User: The target is a copper chaperone from Sinomicrobium, possibly just one domain of it.

Target sequence: MKKEIPAIVEIFRTDITDPVRADICALVLSRHFPHAGIDFDLEDTDHILRIEDSDIDPEGIISVLKSMGITGDLL

Starting antibody Fv: VH: QVQLQESGPGLVKPSQTLSLSCTVSGGPIIEDLVVWSWIRQYPGKGLEWIGYILNLEIIRYNPSLKSRITISQHTSENQFSLKLNSVTVADTAVYYCARAAYDGDDHGAFDIWGQGTMVTVSS VL: QSVLTQPPSASGSPGQSVTISCTGTSSEVGISDDVSWYQHHPGKAPKLIISERNKRPSGVPDRFSGSKSGNTASLTVSGLQAEDEAEYYCSSNGKKPAYVFGGGTKLTVL

Computed backbone of the complex, before any changes:
Amino acid sequence: MKKEIPAIVEIFRTDITDPVRADICALVLSRHFPHAGIDFDLEDTDHILRIEDSDIDPEGIISVLKSMGITGDLL
Amino acid sequence: QVQLQESGPGLVKPSQTLSLSCTVSGGPIIEDLVVWSWIRQYPGKGLEWIGYILNLEIIRYNPSLKSRITISQHTSENQFSLKLNSVTVADTAVYYCARAAYDGDDHGAFDIWGQGTMVTVSS
Amino acid sequence: QSVLTQPPSASGSPGQSVTISCTGTSSEVGISDDVSWYQHHPGKAPKLIISERNKRPSGVPDRFSGSKSGNTASLTVSGLQAEDEAEYYCSSNGKKPAYVFGGGTKLTVL
Repeated sequence: MKKEIPAIVEIFRTDITDPVRADICALVLSRHFPHAGIDFDLEDTDHILRIEDSDIDPEGIISVLKSMGITGDLL
Repeated sequence: QVQLQESGPGLVKPSQTLSLSCTVSGGPIIEDLVVWSWIRQYPGKGLEWIGYILNLEIIRYNPSLKSRITISQHTSENQFSLKLNSVTVADTAVYYCARAAYDGDDHGAFDIWGQGTMVTVSS
Repeated sequence: QSVLTQPPSASGSPGQSVTISCTGTSSEVGISDDVSWYQHHPGKAPKLIISERNKRPSGVPDRFSGSKSGNTASLTVSGLQAEDEAEYYCSSNGKKPAYVFGGGTKLTVL
């Protein structure tokens, strides 16, 4: 059922270094992209944000990050 | 204006579960950019962050206490709670609930605190 | 280190200035703008006096100021008054735990 439309995964480098900002960011992203899977890997030196959805707007994600004072780069 | 008030027993025996509630008045407990935290102060020592809950969905605990902590939000009572299992004398402290509100690009500091409740763990 | 380091005590005479230091790692203090300071009078709730390194919430006198250099944040209390006698705590965001506090500084007004 979940695979009738192939999921896309996009990986972003971020400057988020702490879990509180990551949690707030994940909540805000989930409001803008309610079907997205959102995961952070803050132990990675690139402070990875992983987005999984059937369709992803990388500029939209970067714009939401910027509104939160977060720098994000599509990898 | 938002105010916080802790409630719960002041005395708990070793090995029991410490249960505290924090009542939020003057505003809703469900807010997207607000973390609701528990913080404690040891006698004669500094403050230790216990954990927070964000919008029913995201819960984080201090790793030093993680195996013993449960934090929950209770929307109908406009409260959030702390349970700490298997307490010892080392858990004797003043327990505070606190709010941190975020306004975009900052993490927010704890701008609203309860008055604190002293919890003594004694046999 | 997982705990921010503060001197255990500080003192000054009325009208003087006192600076309280808060030292951590680069990630806790050095590159972070999340340093905050709390004033705690015994028996009362802690009160936020500085947020985001150097911002004063409404109602906090302008004689309280914050700054940061390297891995050390500083709280300066100028024009010292008797009611400034309290414990002062710094805080910053960490990774584990998500929030770290200093051990506190007892400020005495002589």

Where is the site?

Model: It covers a target helix bearing Val20, Asp23, Ile24, Leu27 and Arg31, plus Asp18 in the preceding loop. Antibody residues are marked HC (heavy chain) or LC (light chain) and numbered sequentially along each chain; unmarked residues are the target's. All structures and binding effects here are predictions and may be mistaken.

User: The first candidate combines HC Arg60 to Asp with LC Gly94 to Pro. The arginine forms a salt bridge with Asp23, while the glycine grazes Asp18 and Pro19. What happens?

Model: The pair is predicted to be harmful, and no reliable binding arrangement emerges. Aspartate may repel Asp23, or proline may strain the loop. The starting design remains the running best.

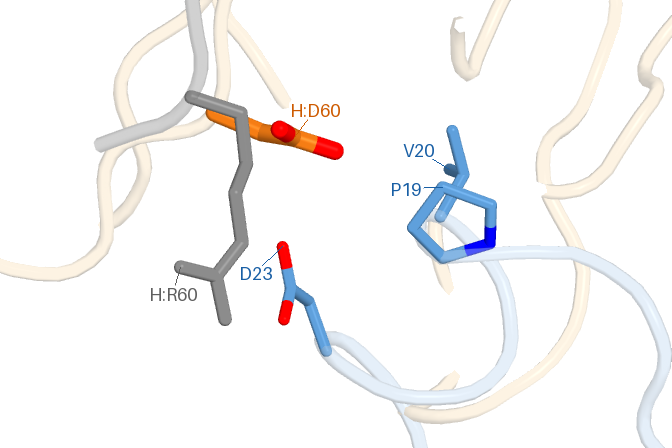
HC Arg60 to Asp, overlaid on the earlier pose near Pro19, Val20 and Asp23, with the old side chain gray, the new one orange and target residues blue. Here and below, any dashes link polar atoms that lie close in one sampled model; some don't hold up in repeat predictions, and the text doesn't count them.

User: What about HC Gly104 to Met and LC Tyr99 to Ile? The glycine brushes Met68, and the tyrosine rests against Val20.

Model: The predicted effect is strongly positive, making this the running best. Methionine reaches Val28, isoleucine stays against Val20, and LC Ala98 now meets Pro19. A better hydrophobic fit is plausible, though neither mutation can be credited alone.

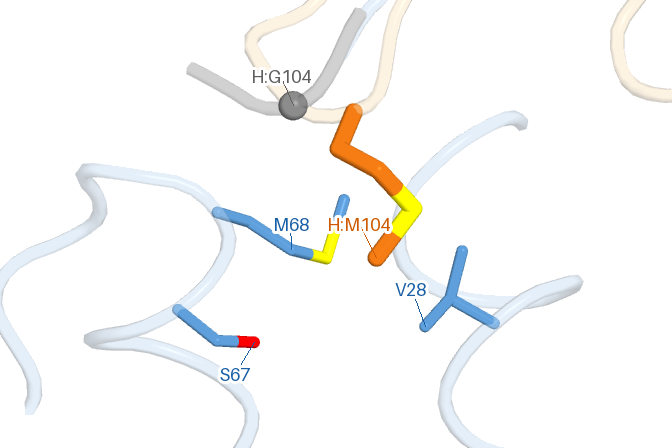
HC Gly104 to Met, with Val28, Ser67 and Met68.

User: Next are HC Tyr52 to Glu, at a hydrogen bond with Asp23, and HC Met104 to Trp, at that Val28 contact.

Model: These are predicted to be highly deleterious, leaving no dependable pose, and are dropped. Glutamate could repel Asp23, and tryptophan could be too bulky.

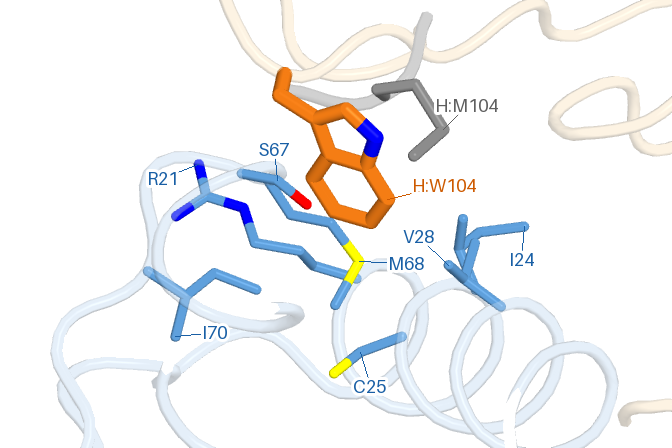
HC Met104 to Trp, amid Arg21, Ile24, Val28 and Met68.

User: And HC Tyr52 to Val, with LC Ala98 to Gly? Those residues contact Asp23 and Pro19, respectively.

Model: That is predicted to be neutral, so the running best stands. Valine meets Val20, glycine hardly reaches Pro19, and the antibody shifts. HC Leu54 loses Asp23 and Ile24 while HC Leu33 gains Val28 and HC Ile58 gains Ile24, perhaps an even trade.

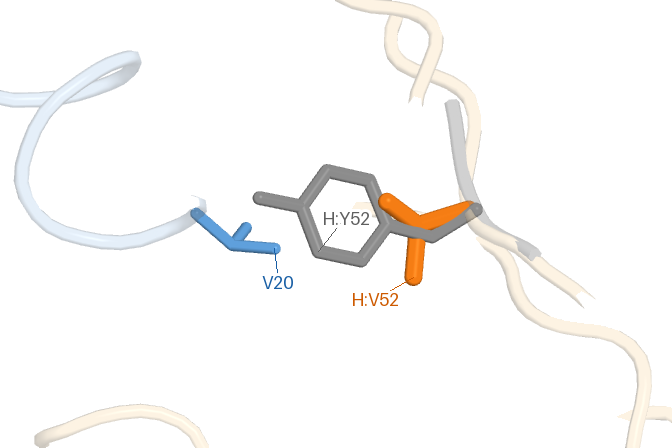
HC Tyr52 to Val beside Val20, with the old binder overlaid on the new pose.

User: Consider HC Leu33 to Tyr, HC Gly108 to Val and LC Ser32 to Gly. Only the leucine has a steady contact, with Ile24.

Model: The trio is predicted to be beneficial and becomes the running best. In a shifted pose, tyrosine lies against Val28 and Met68. The new valine meets Val20 and Arg21, and its backbone hydrogen-bonds to Asp18; the new glycine stays out of contact. HC Val35 also gains Val20 and Ile24, so fuller coverage of the helix's nonpolar face may explain the gain.

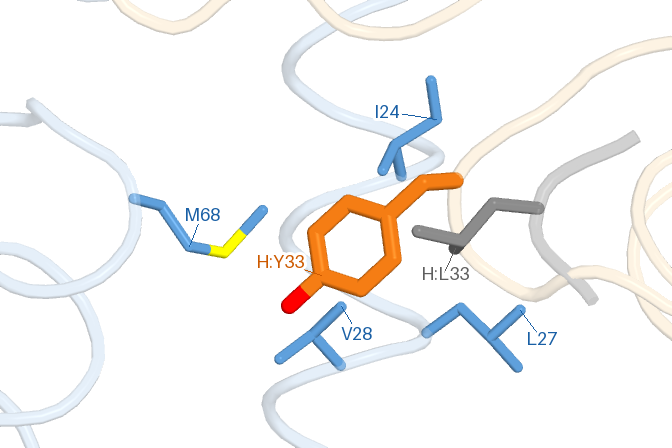
HC Leu33 to Tyr, with Ile24, Leu27, Val28 and Met68.

User: How about HC Asp32 to Ser, LC Asp33 to His and LC Gly94 to Tyr? HC Asp32 touches Leu27 and pairs with Arg31, while the others skim Thr17 and Pro19, respectively.

Model: The predicted effect is negative, and none is kept. Serine hydrogen-bonds to Arg31 but cannot form a salt bridge, and it loses Leu27. The new rings make only marginal contact, probably too little to compensate.

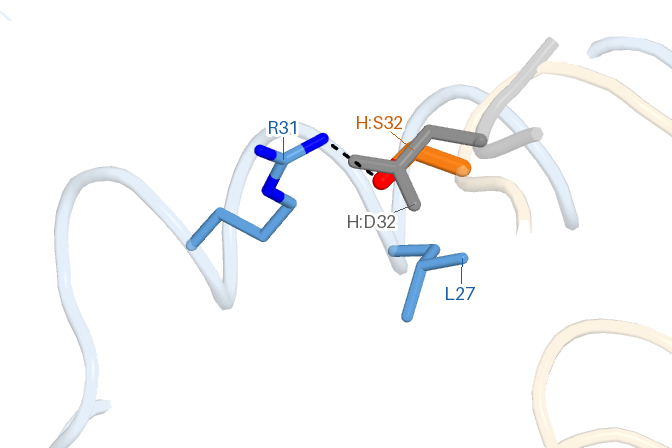
HC Asp32 to Ser, with Leu27 and Arg31.

User: Now take HC Glu31 to Ser and LC Asp34 to Asn. The glutamate has no steady contact, and the aspartate sits near Asp18.

Model: Together they are predicted to be helpful, giving a new running best. Serine makes no steady contact either, and asparagine just brushes Thr17 and Asp18. Relief of repulsion between like charges is a likely reason, although both mutations remove an acid and neither is tested alone.

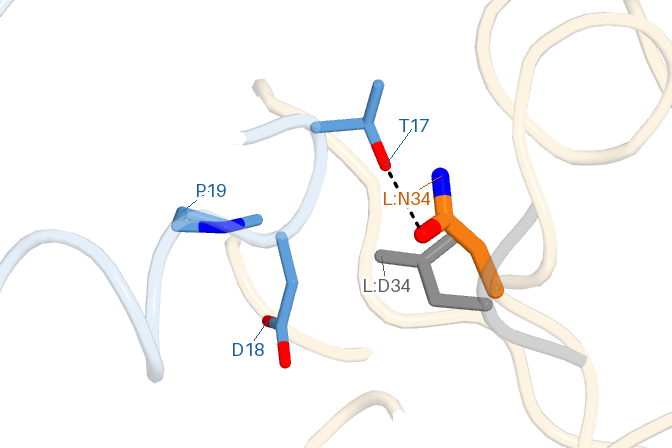
LC Asp34 to Asn, with Thr17, Asp18 and Pro19.

User: What of HC Tyr33 to Pro and LC Asn93 to Gln? The tyrosine leans on Val28, and the asparagine hydrogen-bonds to Asp18.

Model: This candidate is predicted to be very harmful and is set aside. Glutamine keeps the bond and adds contacts with Pro19 and Val20. Proline, however, meets Ile24 instead of Val28, while HC Asp32 and HC Glu57 lose Leu27 and HC Val35 loses Ile24. Proline may distort the first HC loop.

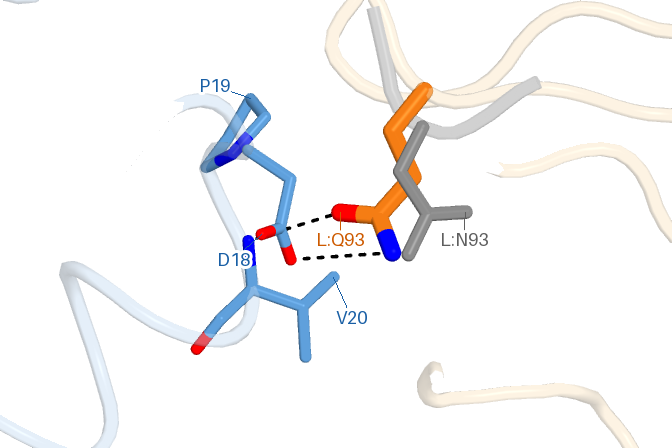
LC Asn93 to Gln, with Asp18, Pro19 and Val20.

User: Suppose we make HC Asp32 to Tyr, HC Tyr102 to Ile and HC Asp106 to Tyr. The first residue pairs with Arg31. The second touches Ile24 and hydrogen-bonds to Arg21 and the Met68 backbone, and the third bonds to Arg21 through its own backbone.

Model: The predicted effect is strongly negative, so the running best holds. HC Tyr32 offers Arg31 a hydrogen bond but no charge, and isoleucine scarcely reaches Arg21, Ile24 or Met68. HC Tyr106 meets Met68 and Gly69 but gives up the Arg21 bond. The lost polar interactions probably outweigh the added packing.

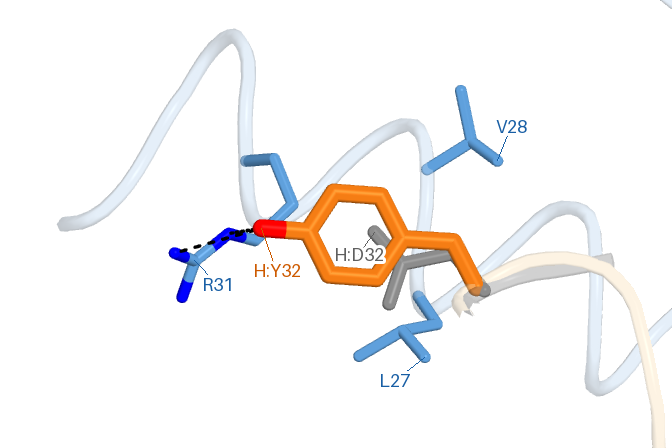
HC Asp32 to Tyr, with Leu27, Val28 and Arg31.

User: Then there are HC Met104 to Asp and LC Asn93 to His. The methionine now lies along Ser67, Met68 and Gly69, and the asparagine bonds to Asp18.

Model: The combination is predicted to be harmless, without displacing the running best. Aspartate makes only faint contact, while histidine keeps the Asp18 bond and adds Pro19 and Val20. The effects may cancel, or the methionine may matter little in this pose.

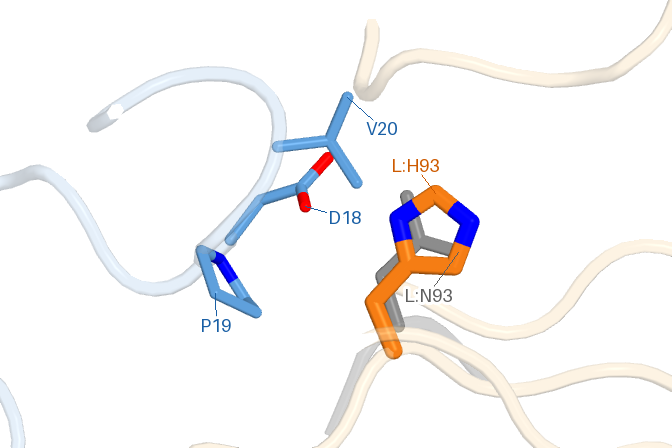
LC Asn93 to His, with Asp18, Pro19 and Val20.

User: What if LC Asn93 to His comes with HC His107 to Gly and LC Ala98 to Arg? The first two positions contact Asp18, and the alanine touches Pro19.

Model: These are predicted to be neutral and are not adopted. The new histidine bonds to Asp18, arginine adds a salt bridge with Asp23, and glycine only grazes Arg21. HC Asp103, HC Asp106 and HC Val108 lose backbone hydrogen bonds to Arg21 or Asp18, which may offset the gain.

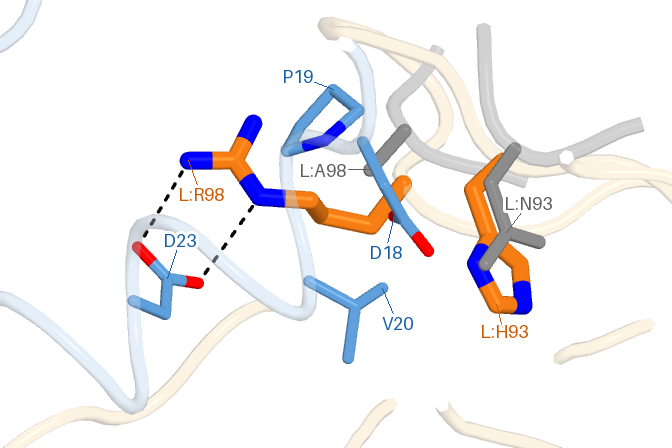
LC Asn93 to His and LC Ala98 to Arg, with Asp18, Pro19, Val20 and Asp23.

User: And LC Asn93 to Tyr with LC Ile99 to Leu, where the old residues contact Asp18 and Val20?

Model: The predicted effect is negligible, so nothing is carried forward. Tyrosine still hydrogen-bonds to Asp18 and also reaches Pro19, while leucine covers Val20. Both seem to preserve the chemistry that counts.

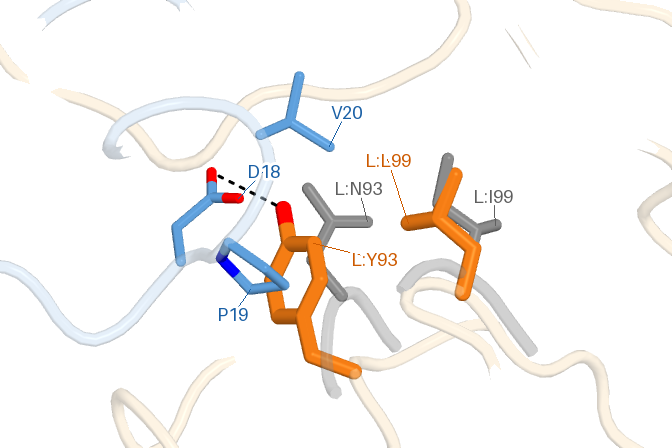
LC Asn93 to Tyr and LC Ile99 to Leu, with Asp18, Pro19 and Val20.

User: Another candidate has HC Tyr52 to Ala, HC Glu57 to Lys and HC His107 to Met. The tyrosine contacts Val20 and Asp23, the glutamate touches Leu27 and pairs with Arg31, and the histidine rests on Asp18.

Model: It is predicted to be severely deleterious and is discarded. With no trustworthy pose, the reasons are guesses: lysine may repel Arg31, and alanine may leave a gap over Val20.

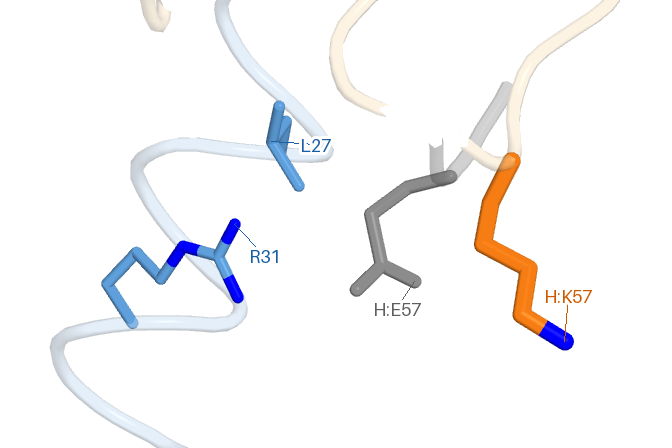
HC Glu57 to Lys, overlaid on the earlier pose near Leu27 and Arg31.

User: How do HC Tyr52 to Phe and HC Asp106 to Lys fare? The tyrosine hydrogen-bonds to Asp23, and the aspartate's backbone to Arg21.

Model: They are predicted to be harmful, leaving the running best unchanged. Phenylalanine keeps Val20 but lacks the hydroxyl for Asp23. Lysine retains the backbone bond, yet brings positive charge near Arg21. Either could be responsible; valine's earlier loss of the Asp23 bond was tolerated, though in a shifted pose.

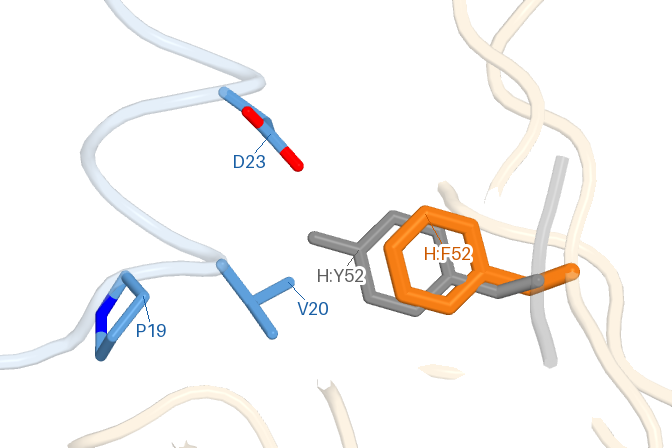
HC Tyr52 to Phe, with Pro19, Val20 and Asp23.

User: What about HC Arg60 to Thr and LC Gly94 to Ser? The arginine pairs with Asp23, and the glycine skims Pro19.

Model: The predicted effect is sharply negative, and both are dropped. Threonine hydrogen-bonds to Asp23, and serine remains marginal at Pro19. Losing the salt bridge is a likely cost, but every candidate replacing this glycine fares worse, so its flexibility may matter too.

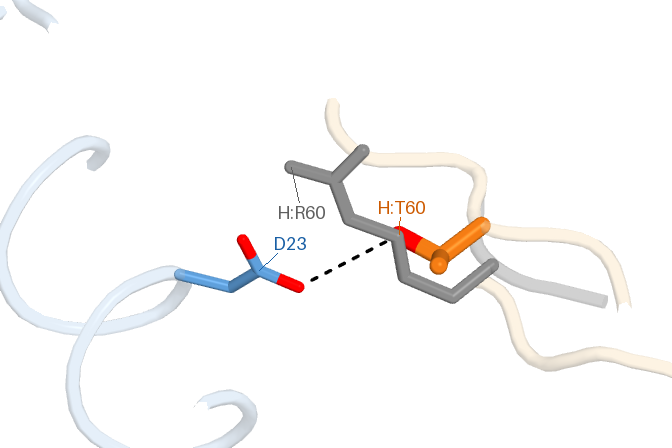
HC Arg60 to Thr, with Asp23.

User: Which design is best overall?

Model: The one carrying HC Glu31 to Ser, HC Leu33 to Tyr, HC Gly104 to Met, HC Gly108 to Val, LC Ser32 to Gly, LC Asp34 to Asn and LC Tyr99 to Ile. It is predicted to bind far better than the start, with a confidently modelled interface.

Final sequences: VH: QVQLQESGPGLVKPSQTLSLSCTVSGGPIISDYVVWSWIRQYPGKGLEWIGYILNLEIIRYNPSLKSRITISQHTSENQFSLKLNSVTVADTAVYYCARAAYDMDDHVAFDIWGQGTMVTVSS VL: QSVLTQPPSASGSPGQSVTISCTGTSSEVGIGDNVSWYQHHPGKAPKLIISERNKRPSGVPDRFSGSKSGNTASLTVSGLQAEDEAEYYCSSNGKKPAIVFGGGTKLTVL

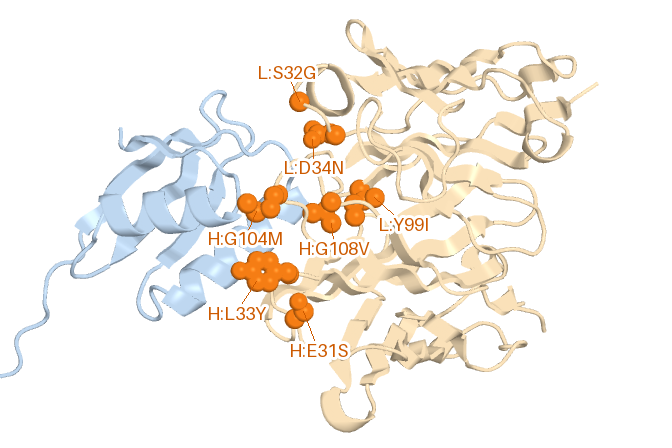
The final complex, with the target pale blue, the binder pale orange and the mutated side chains as orange spheres.

User: So what does this target want from a binder?

Model: The predictions favor nonpolar cover over Val20, Ile24, Leu27 and Val28, supplied by HC Tyr33, HC Val35, HC Leu54, HC Val108 and an isoleucine or leucine at LC 99. Around that, they favor complementary polar groups: HC Arg60 and HC Tyr52 for Asp23, HC Asp32 and HC Glu57 for Arg31, and HC Tyr102 with nearby backbone groups for Arg21. Near Asp18, they favor an uncharged residue at LC 34 and a hydrogen-bond donor at LC 93, where asparagine, histidine and tyrosine all appear acceptable.

Since the mutations come in groups, each assignment is an inference. With that caveat, the predictions argue against like charges facing Asp18, Asp23 or Arg31, trading salt bridges for plain hydrogen bonds, proline at HC 33, and replacing LC Gly94.